# Substitutions at the interface of an antibody Fv and a Longimicrobium TIGR03067 protein

The starting design was an antibody Fv modelled against a TIGR03067 domain-containing protein from Longimicrobium. Residues are numbered sequentially along each chain, not by an antibody scheme.

Target: MPDRASAMLRALAGNWRLDPARPELEAVFGDVALTITPGGEVLYAMRDGSAAVELHAVVVIENGRAWMDAGGGEMSPLVLTDDGFLLMDEGEAQAAFVRAR

Starting design: VH: DVQLVESGGGLVQPGGSRKLSCAASGFTFSRYAMHWVRQAPEKGLEWVAYIRTDGNEKYYADTVKGRFTISRDNPKNTLFLQMTSLRSEDTAMYYCARLYIDLSRLIVAMDVWGAGTTVTVSS VL: DIQLTQSPASLAVSLGQRVTISCRASESLSSVLKLLFQWYQQKPGQPPKLLIYAASNLYSGVPARFSGSGSGTDFSLNIHPVEEDDIAMYFCQQGSSNSATFGGGTKLEIK

The two are predicted to dock like this:
């Protein structure tokens, strides 16, 4: 049987951008994007024009739950909603991402 | 209390080897990427190496590539720096430091440092 | 690689005066790259402590008499009023989460 963690990683994999319908998110997180591989590697990109800063992170799966771990202490919970949003909690804030092409 | 304690320094001949340790306590060590930073006598700080939380990604300053190896033992809450082919320029106080990140406050910094351990490379 | 040049290398001031420590980057830093610009304080015989993050934000527990500013290639740490507890080395730092570059340091003494 396929591993549940592998199935969750495949569902998370792809290119993600902040939900353009929610412009307030950019005010909190900046112009950010996520790239998630099927193996659970994450590039968290913060953009400023043509320049970008990339944090390298990994997806952690425990007890059927997912987190982004950038190695800075607290992991950021990740939730994939039924309607295709990727939610990331960071402290008291939440980013919402949609798939990018 | 959050604490980092380095050990393993001392006097070594040029071309010699030395392994430094950094013992972590008071926090979940495996949640934090770690750095080594050194400071030559009466000089500034020089970043040396980085290791990811799981030990699977490592980066080094050009001045130490090929000679130094960073590693970690998460069950034992310990960070290591294996140094080989030591030169007089490697004489320094060596600090370990943990990475702290809070994306909602835009913090990406080394928030906790150890007290350091001294390596002296002398003929 | 970005190089950071601090000035002055050292200074001595009277209590209560204003101090400005400068850090010049070899490359222009954007507002996103300001995220990766910090100031550290190292008191005699102690390890460095984080003072300022993202160029201008005070880290927890840092007194309001410290401030940071800057953009492009030029960044500053300001201390006013200077107190005896401020005798230390000050370092600027730039880098990503997995690398770093430090300035050469500025030694502050009190007359």
């Amino acid at each position: 049987m396929p591993d549940r963690a592998s199935a969750m990683l495949r569902a998370l994999a792809g290119n993600w951008r902040l939900d353009p319908a929610r412009p307030e998110l950019e005010a909190v997180f900046g112009d950010v994007a996520l790239t998630i591989t099927p193996g659970g590697e994450v590039l968290y990109a913060m953009r400023d024009g043509s320049a970008a800063v990339e944090l390298h992170a990994v997806v952690v799966i425990e007890n059927g739950r997912a987190w982004m771990d950038a190695g800075g202490g607290e992991m950021s919970p990740l939730v994939l909603t039924d309607d295709g949003f990727l939610l990331m909690d960071e402290g008291e804030a939440q980013a919402a991402f949609v798939r990018a092409r | 209390d959050v604490q980092l304690v380095e050990s393993g320094g001392g006097l070594v001949q040029p071309g010699g080897s030395r392994k430094l340790s950094c013992a972590a306590s008071g926090f979940t060590f495996s949640r934090y990427a770690m750095h080594w930073v050194r400071q030559a006598p009466e000089k500034g700080l020089e970043w040396v190496a980085y290791i990811r939380t799981d030990g699977n990604e490592k980066y080094y300053a050009d001045t130490v590539k090929g000679r130094f190896t960073i590693s970690r033992d998460n069950p034992k809450n310990t960070l290591f720096l294996q140094m080989t082919s030591l030169r007089s320029e490697d004489t320094a106080m060596y600090y370990c430091a943990r990475l702290y990140i809070d994306l909602s406050r835009l913090i990406v910094a080394m928030d906790v440092w150890g007290a350091g351990t001294t390596v002296t490379v002398s003929s | 690689d970005i190089q950071l040049t601090q000035s002055p290398a050292s200074l001595a001031v009277s209590l209560g005066q204003r101090v400005t420590i400068s850090c010049r980057a070899s490359e222009s830093l954007s507002s996103v790259l300001k995220l990766l610009f910090q100031w550290y304080q190292q008191k005699p015989g102690q390890p460095p402590k984080l003072l300022i993050y993202a160029a201008s934000n005070l880290y927890s527990g840092v007194p309001a008499r410290f401030s940071g500013s800057g953009s492009g290639t030029d960044f500053s740490l300001n201390i006013h009023p200077v107190e005896e507890d401020d005798i230390a080395m000050y370092f600027c730092q730039q880098g990503s989460s997995n690398s770093a570059t430090f300035g050469g340091g500025t030694k502050l003494e009190i007359k």

The heavy chain gripped a glycine-rich loop, the backbones of Arg31, Ala33 and Ile101 hydrogen-bonding to those of target Gly73, Gly71 and Gly72, respectively. Heavy-chain Leu103 lay against target Tyr44 and Glu90, while the light chain's CDR-L1 covered target strand residues Met46, Arg47, Asp48 and Val53. All structures and binding changes were computed, not measured, and reflect a prediction model's assessment of each interface.

## Variant 1

Heavy-chain Tyr59Lys + light-chain Ser30Gly seemed to leave predicted affinity about where it was. The tyrosine had only grazed target His56, whereas the serine had hydrogen-bonded to target Asp48. Neither replacement held a contact, suggesting that both interactions were dispensable. The starting design remained the incumbent.

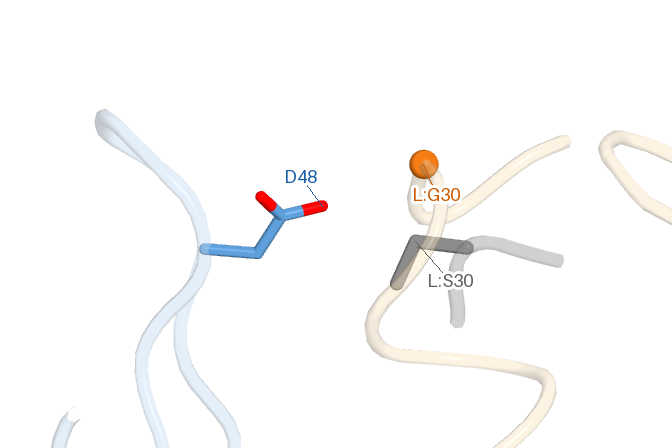
Light-chain Ser30Gly beside target Asp48, with the old side chain in gray, the new in orange and target residues in blue. Only one of the repeated predictions is pictured each time, with dashes for its possible hydrogen bonds; the text goes by what most predictions agree on, which may be fewer bonds.

## Variant 2

Heavy-chain Tyr32Lys left the Fv a far weaker predicted binder. The CDR-H1 tyrosine had rested against target Gly72 and Gly73, and the variant could not be reliably placed. Glycines expose their backbone, which probably suited a flat ring better than a flexible, charged chain.

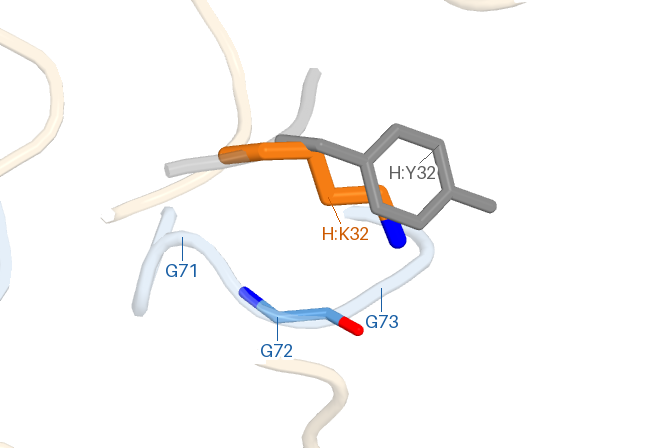
Heavy-chain Tyr32Lys beside target Gly71, Gly72 and Gly73.

## Variant 3

Heavy-chain Arg31Lys + Thr53Asn + Tyr59Lys helped predicted binding. Lys31 kept the backbone bond to target Gly73 and traded contact with target Met75 for a salt bridge to Glu74. In CDR-H2, Asn53 stayed against target Gly71 and added a hydrogen bond to target Asp69, while Lys59 made no lasting contact. Engaging the acids flanking the glycine loop plausibly explained the gain, though no substitution was isolated. This variant became the incumbent.

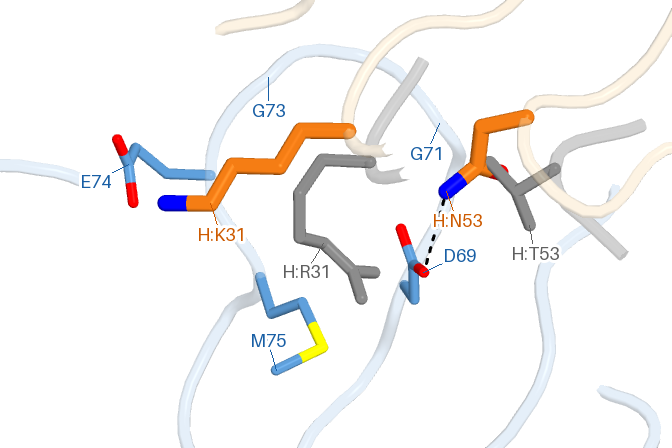
Heavy-chain Arg31Lys + Thr53Asn with target Asp69, Gly71, Gly73, Glu74 and Met75.

## Variant 4

With heavy-chain Val108Ile, the Fv was expected to bind about as strongly as the incumbent. Either residue at this CDR-H3 position met target Leu55, which heavy-chain Ile101 now also reached. The extra methylene apparently fitted without benefit and was not retained.

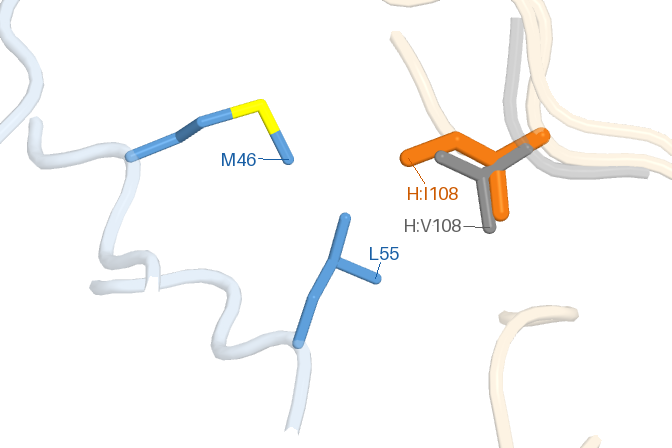
Heavy-chain Val108Ile with target Met46 and Leu55.

## Variant 5

Heavy-chain Leu103Met appeared to lower predicted affinity. Methionine preserved the contacts with target Tyr44 and Glu90, including the backbone hydrogen bond, and also reached target Met46 and Leu55. The contacts therefore did not explain the loss, although ordering a more flexible side chain may have carried a cost.

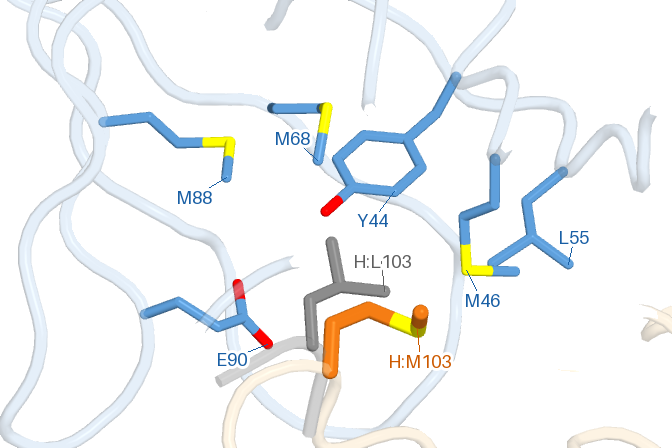
Heavy-chain Leu103Met among target Tyr44, Met46, Leu55 and Glu90.

## Variant 6

Heavy-chain Asn53Tyr + Asp102Asn + light-chain Ser31His made the Fv a much weaker binder in the model, with no dependable placement. Heavy-chain Asn53 and light-chain Ser31 had hydrogen-bonded to target Asp69 and Asp48, respectively. Bulky rings may have disrupted these sites, but their effect could not be separated from removing the charge near target Glu90.

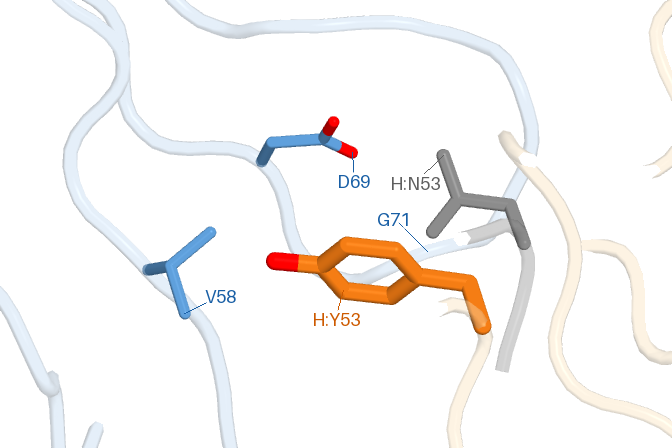
Heavy-chain Asn53Tyr with target Val58, Asp69 and Gly71.

## Variant 7

Heavy-chain Asp102Ile hurt predicted binding. It removed a like charge near target Glu90, but isoleucine scarcely met that residue. Its heavy-chain neighbours also lost backbone hydrogen bonds, Ile101 to target Gly72 and Leu103 to target Glu90. Despite the apparent repulsion, aspartate may have supported the CDR-H3 shape that these bonds required.

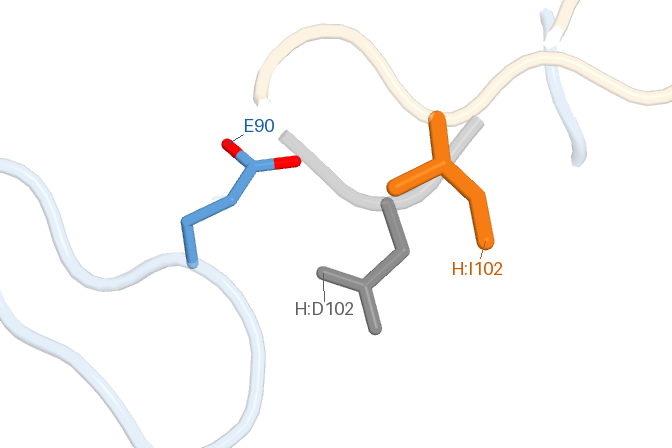
Heavy-chain Asp102Ile beside target Glu90.

## Variant 8

Carrying heavy-chain Tyr100Phe + Asp102Ile + Ser104Phe, the Fv was predicted to bind far less strongly. Phe104 reached target Met88 but lacked the serine's hydrogen bond to the target Glu90 backbone, and the other replacements made no persistent contact. Heavy-chain Ile101 again lost its bond to target Gly72. Added hydrophobic contact apparently could not compensate.

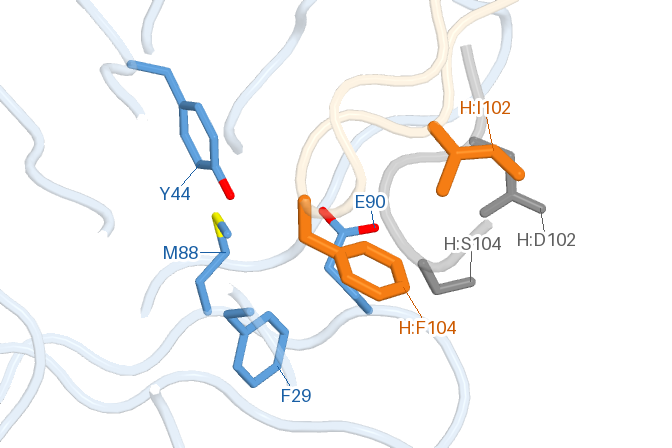
Heavy-chain Asp102Ile + Ser104Phe near target Phe29, Tyr44, Met88 and Glu90, with the old binder laid onto the new pose.

## Variant 9

Heavy-chain Arg52Ile + light-chain Val32Lys seemed to reduce computed affinity. Isoleucine gave up the arginine's marginal contacts with target Glu41 and Val58. Lysine stayed against target Asp48 without forming a salt bridge and lost the valine's contacts with target Arg47 and Val53. Either substitution could have been responsible.

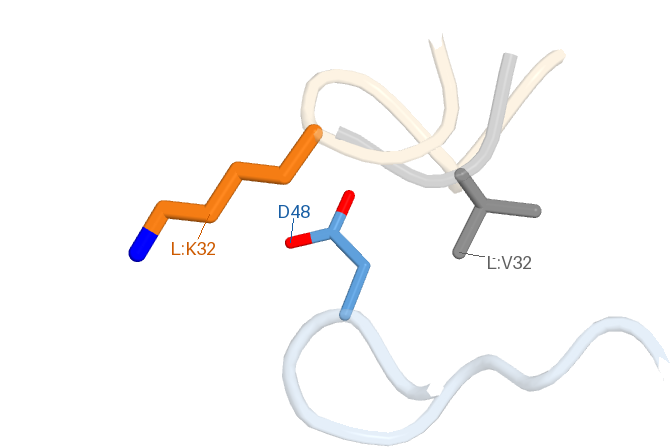
Light-chain Val32Lys beside target Asp48, with the old binder laid onto the new pose.

## Variant 10

Heavy-chain Tyr100Leu + Leu103Val + Leu106Ile left a far weaker predicted binder. Position 100 still brushed target Gly72, while position 106 lost its faint contact with target Val28 and Phe29. Val103 retained target Tyr44 but neither touched nor hydrogen-bonded to Glu90. The shorter valine perhaps could not span this site, although it was not tested alone.

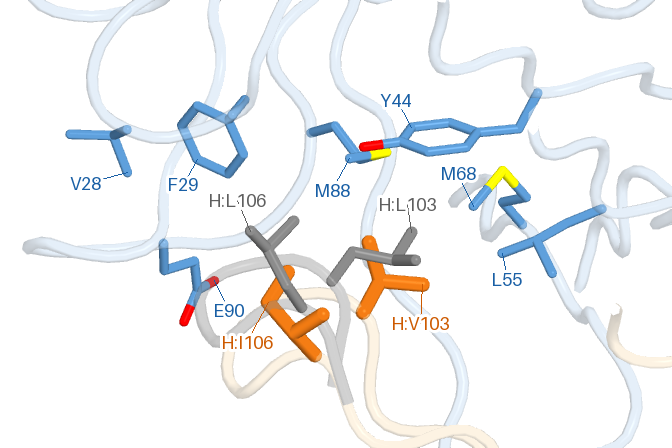
Heavy-chain Leu103Val + Leu106Ile with target Val28, Phe29, Tyr44 and Glu90.

## Variant 11

Heavy-chain Val108Ile + light-chain Ser99Pro was roughly neutral for predicted binding. The isoleucine touched target Met46 as well as Leu55, while the CDR-L3 position engaged the target in neither form. Since Val108Ile alone had been neutral, the proline seemed merely tolerated, and the incumbent stood.

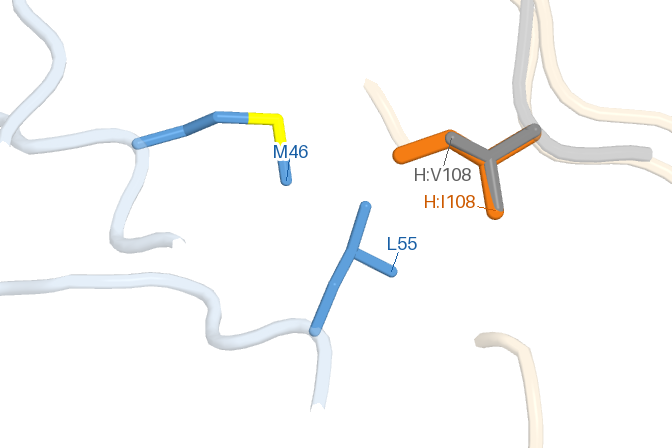
Heavy-chain Val108Ile beside target Met46 and Leu55.

## Variant 12

With heavy-chain Ile101Phe, the Fv was expected to bind much less strongly. The ring kept contact with target Ala70 and Gly72 and reached Leu55, but the backbone hydrogen bond to target Gly72 disappeared. The larger side chain probably displaced its own backbone, breaking the bond also lost in variants 7 and 8.

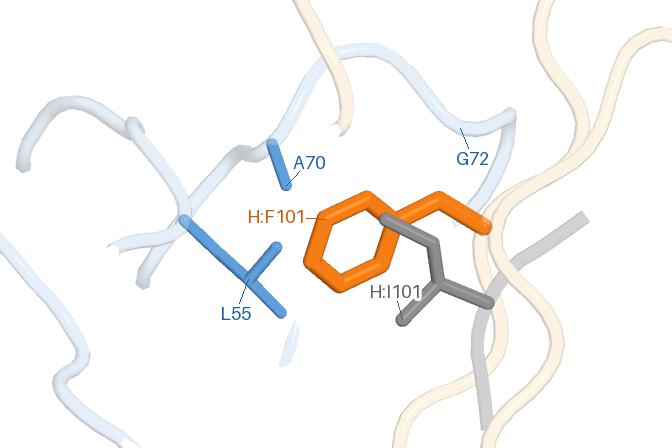
Heavy-chain Ile101Phe with target Leu55, Ala70 and Gly72.

## Variant 13

Light-chain Glu27Asp appeared to raise predicted affinity. Neither acid at this CDR-L1 position engaged the target consistently, and target Asp48 lost a hydrogen bond from light-chain Ser31 and contact with light-chain Val32. The contacts did not account for the improvement. The substitution was carried forward in the new incumbent.

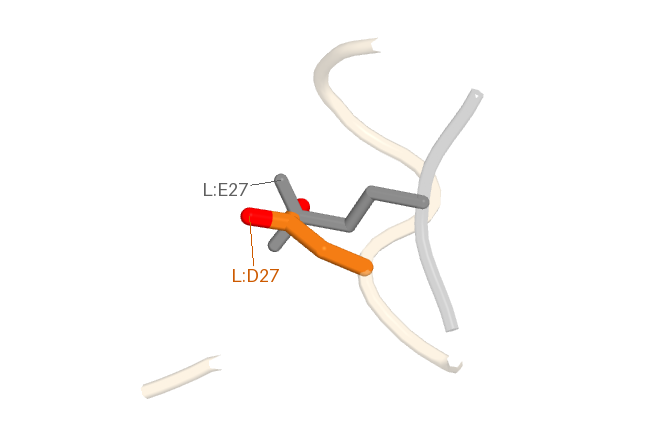
Light-chain Glu27Asp, with the old binder laid onto the new pose and no target residue near enough to draw.

## Variant 14

Heavy-chain Lys31His + Ile101Asp + light-chain Leu33Met produced a far weaker predicted binder whose position on the target was uncertain. It replaced the lysine paired with target Glu74, the isoleucine against target Ala70 and Gly72, and the leucine against target Asp48 and Val53. Removing a cation and adding an acid probably suited the acid-flanked loop poorly.

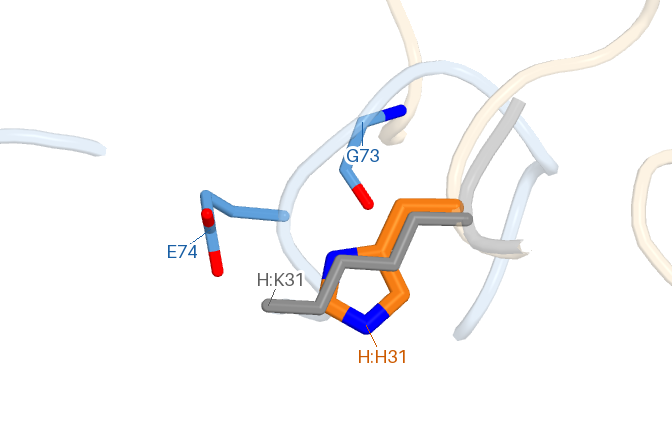
Heavy-chain Lys31His near target Gly73 and Glu74, with the variant laid onto the earlier design's pose.

## Variant 15

Heavy-chain Glu57Thr + Val108Ile hurt modelled binding. Position 57 had no stable contact before or after, while position 108 shifted from target Leu55 to Met46. Light-chain Leu35 lost its own contact with that methionine, suggesting competition. Val108Ile had been neutral earlier, however, so it could not simply be blamed.

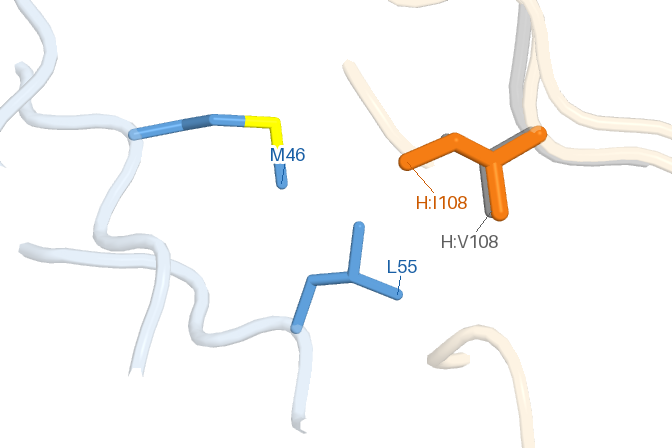
Heavy-chain Val108Ile near target Met46 and Leu55.

## Variant 16

Given heavy-chain Lys58Ala + Val108Ile + light-chain Leu35Lys, the Fv was predicted to bind less strongly. Heavy-chain position 58 stayed out of contact, and Ile108 again moved to target Met46. The new lysine left that methionine and only skimmed target Gly30, plausibly because a charge suited the nonpolar surface poorly. The salt bridge from heavy-chain Lys31 to target Glu74 also disappeared.

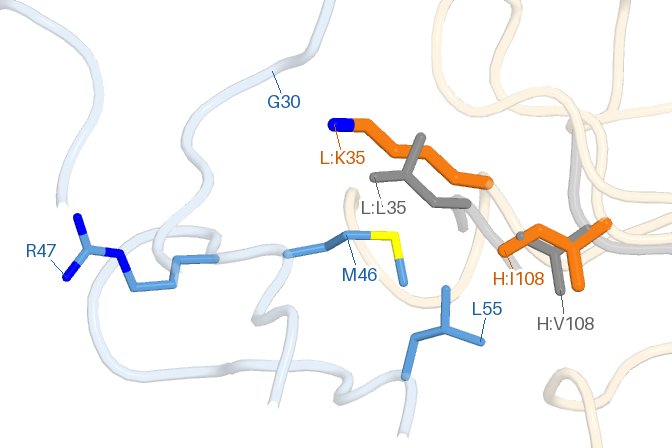
Light-chain Leu35Lys + heavy-chain Val108Ile with target Gly30, Met46, Arg47 and Leu55.

## Variant 17

Light-chain Ser30Gly + Ser99Pro seemed to leave predicted affinity higher. Neither serine had held a contact in the incumbent; the proline made none, and the glycine only grazed target Asp48 and Ala51. Nearby, however, target Asp48 gained a hydrogen bond from light-chain Ser31, contact with Val32 and a salt bridge from Lys34. Glycine may have let CDR-L1 settle around the acid, but both substitutions had appeared in neutral variants and neither could be credited alone. This variant became the incumbent.

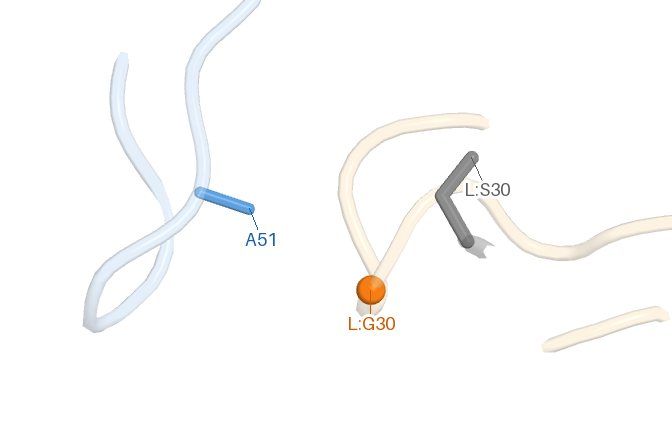
Light-chain Ser30Gly beside target Ala51.

## Variant 18

Heavy-chain Asn53Ser + light-chain Ser31Arg left a much weaker predicted binder. The shorter serine lost the hydrogen bond to target Asp69, and the arginine bonded to target Asp48 through its backbone without a salt bridge. Heavy-chain Lys31 and Leu103 also lost their polar links to target Glu74 and Glu90, suggesting a disturbance across the interface.

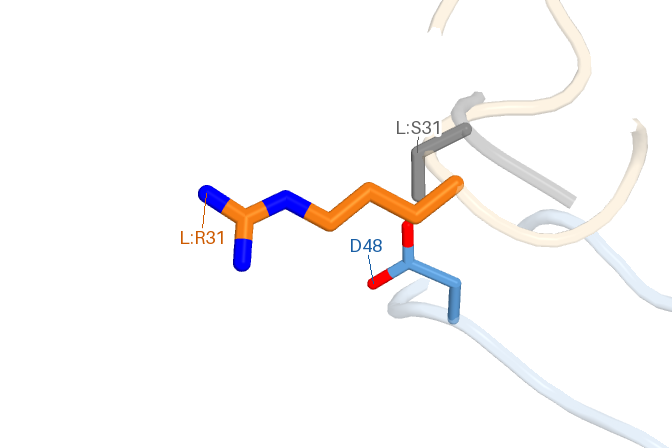
Light-chain Ser31Arg beside target Asp48, with the old binder laid onto the new pose.

## The final design and the target's preferences

Variant 17 was best overall and was predicted to bind far better than the starting design. It carried heavy-chain Arg31Lys + Thr53Asn + Tyr59Lys and light-chain Glu27Asp + Ser30Gly + Ser99Pro.

Final design: VH: DVQLVESGGGLVQPGGSRKLSCAASGFTFSKYAMHWVRQAPEKGLEWVAYIRNDGNEKKYADTVKGRFTISRDNPKNTLFLQMTSLRSEDTAMYYCARLYIDLSRLIVAMDVWGAGTTVTVSS VL: DIQLTQSPASLAVSLGQRVTISCRASDSLGSVLKLLFQWYQQKPGQPPKLLIYAASNLYSGVPARFSGSGSGTDFSLNIHPVEEDDIAMYFCQQGSSNPATFGGGTKLEIK

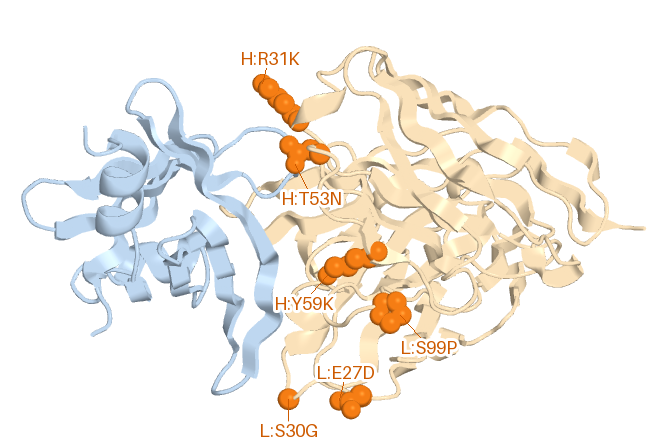
The final complex, with the target in pale blue, the binder in pale orange and side chains that differ from the start as orange spheres.

The predictions favored backbone pairing with the target's glycine loop through heavy-chain Lys31, Ala33 and Ile101, with aromatic Tyr32 alongside. They also favored well-placed polar partners for the target's acids: heavy-chain Lys31 for Glu74, heavy-chain Asn53 for Asp69, and light-chain Ser31 and Lys34 for Asp48. Modest aliphatic side chains suited the strands, with heavy-chain Leu103 and Val108 on target Tyr44 and Leu55, and light-chain Val32 and Leu35 on target Val53 and Met46. Near target Glu90, the preferred designs kept small, polar heavy-chain Asp102 and Ser104.

The predictions disfavored variants that put charges at packing positions, enlarged heavy-chain Ile101 or replaced heavy-chain Leu103. Above all, added hydrophobic contact did not rescue variants that lost the CDR-H3 backbone bond to target Gly72.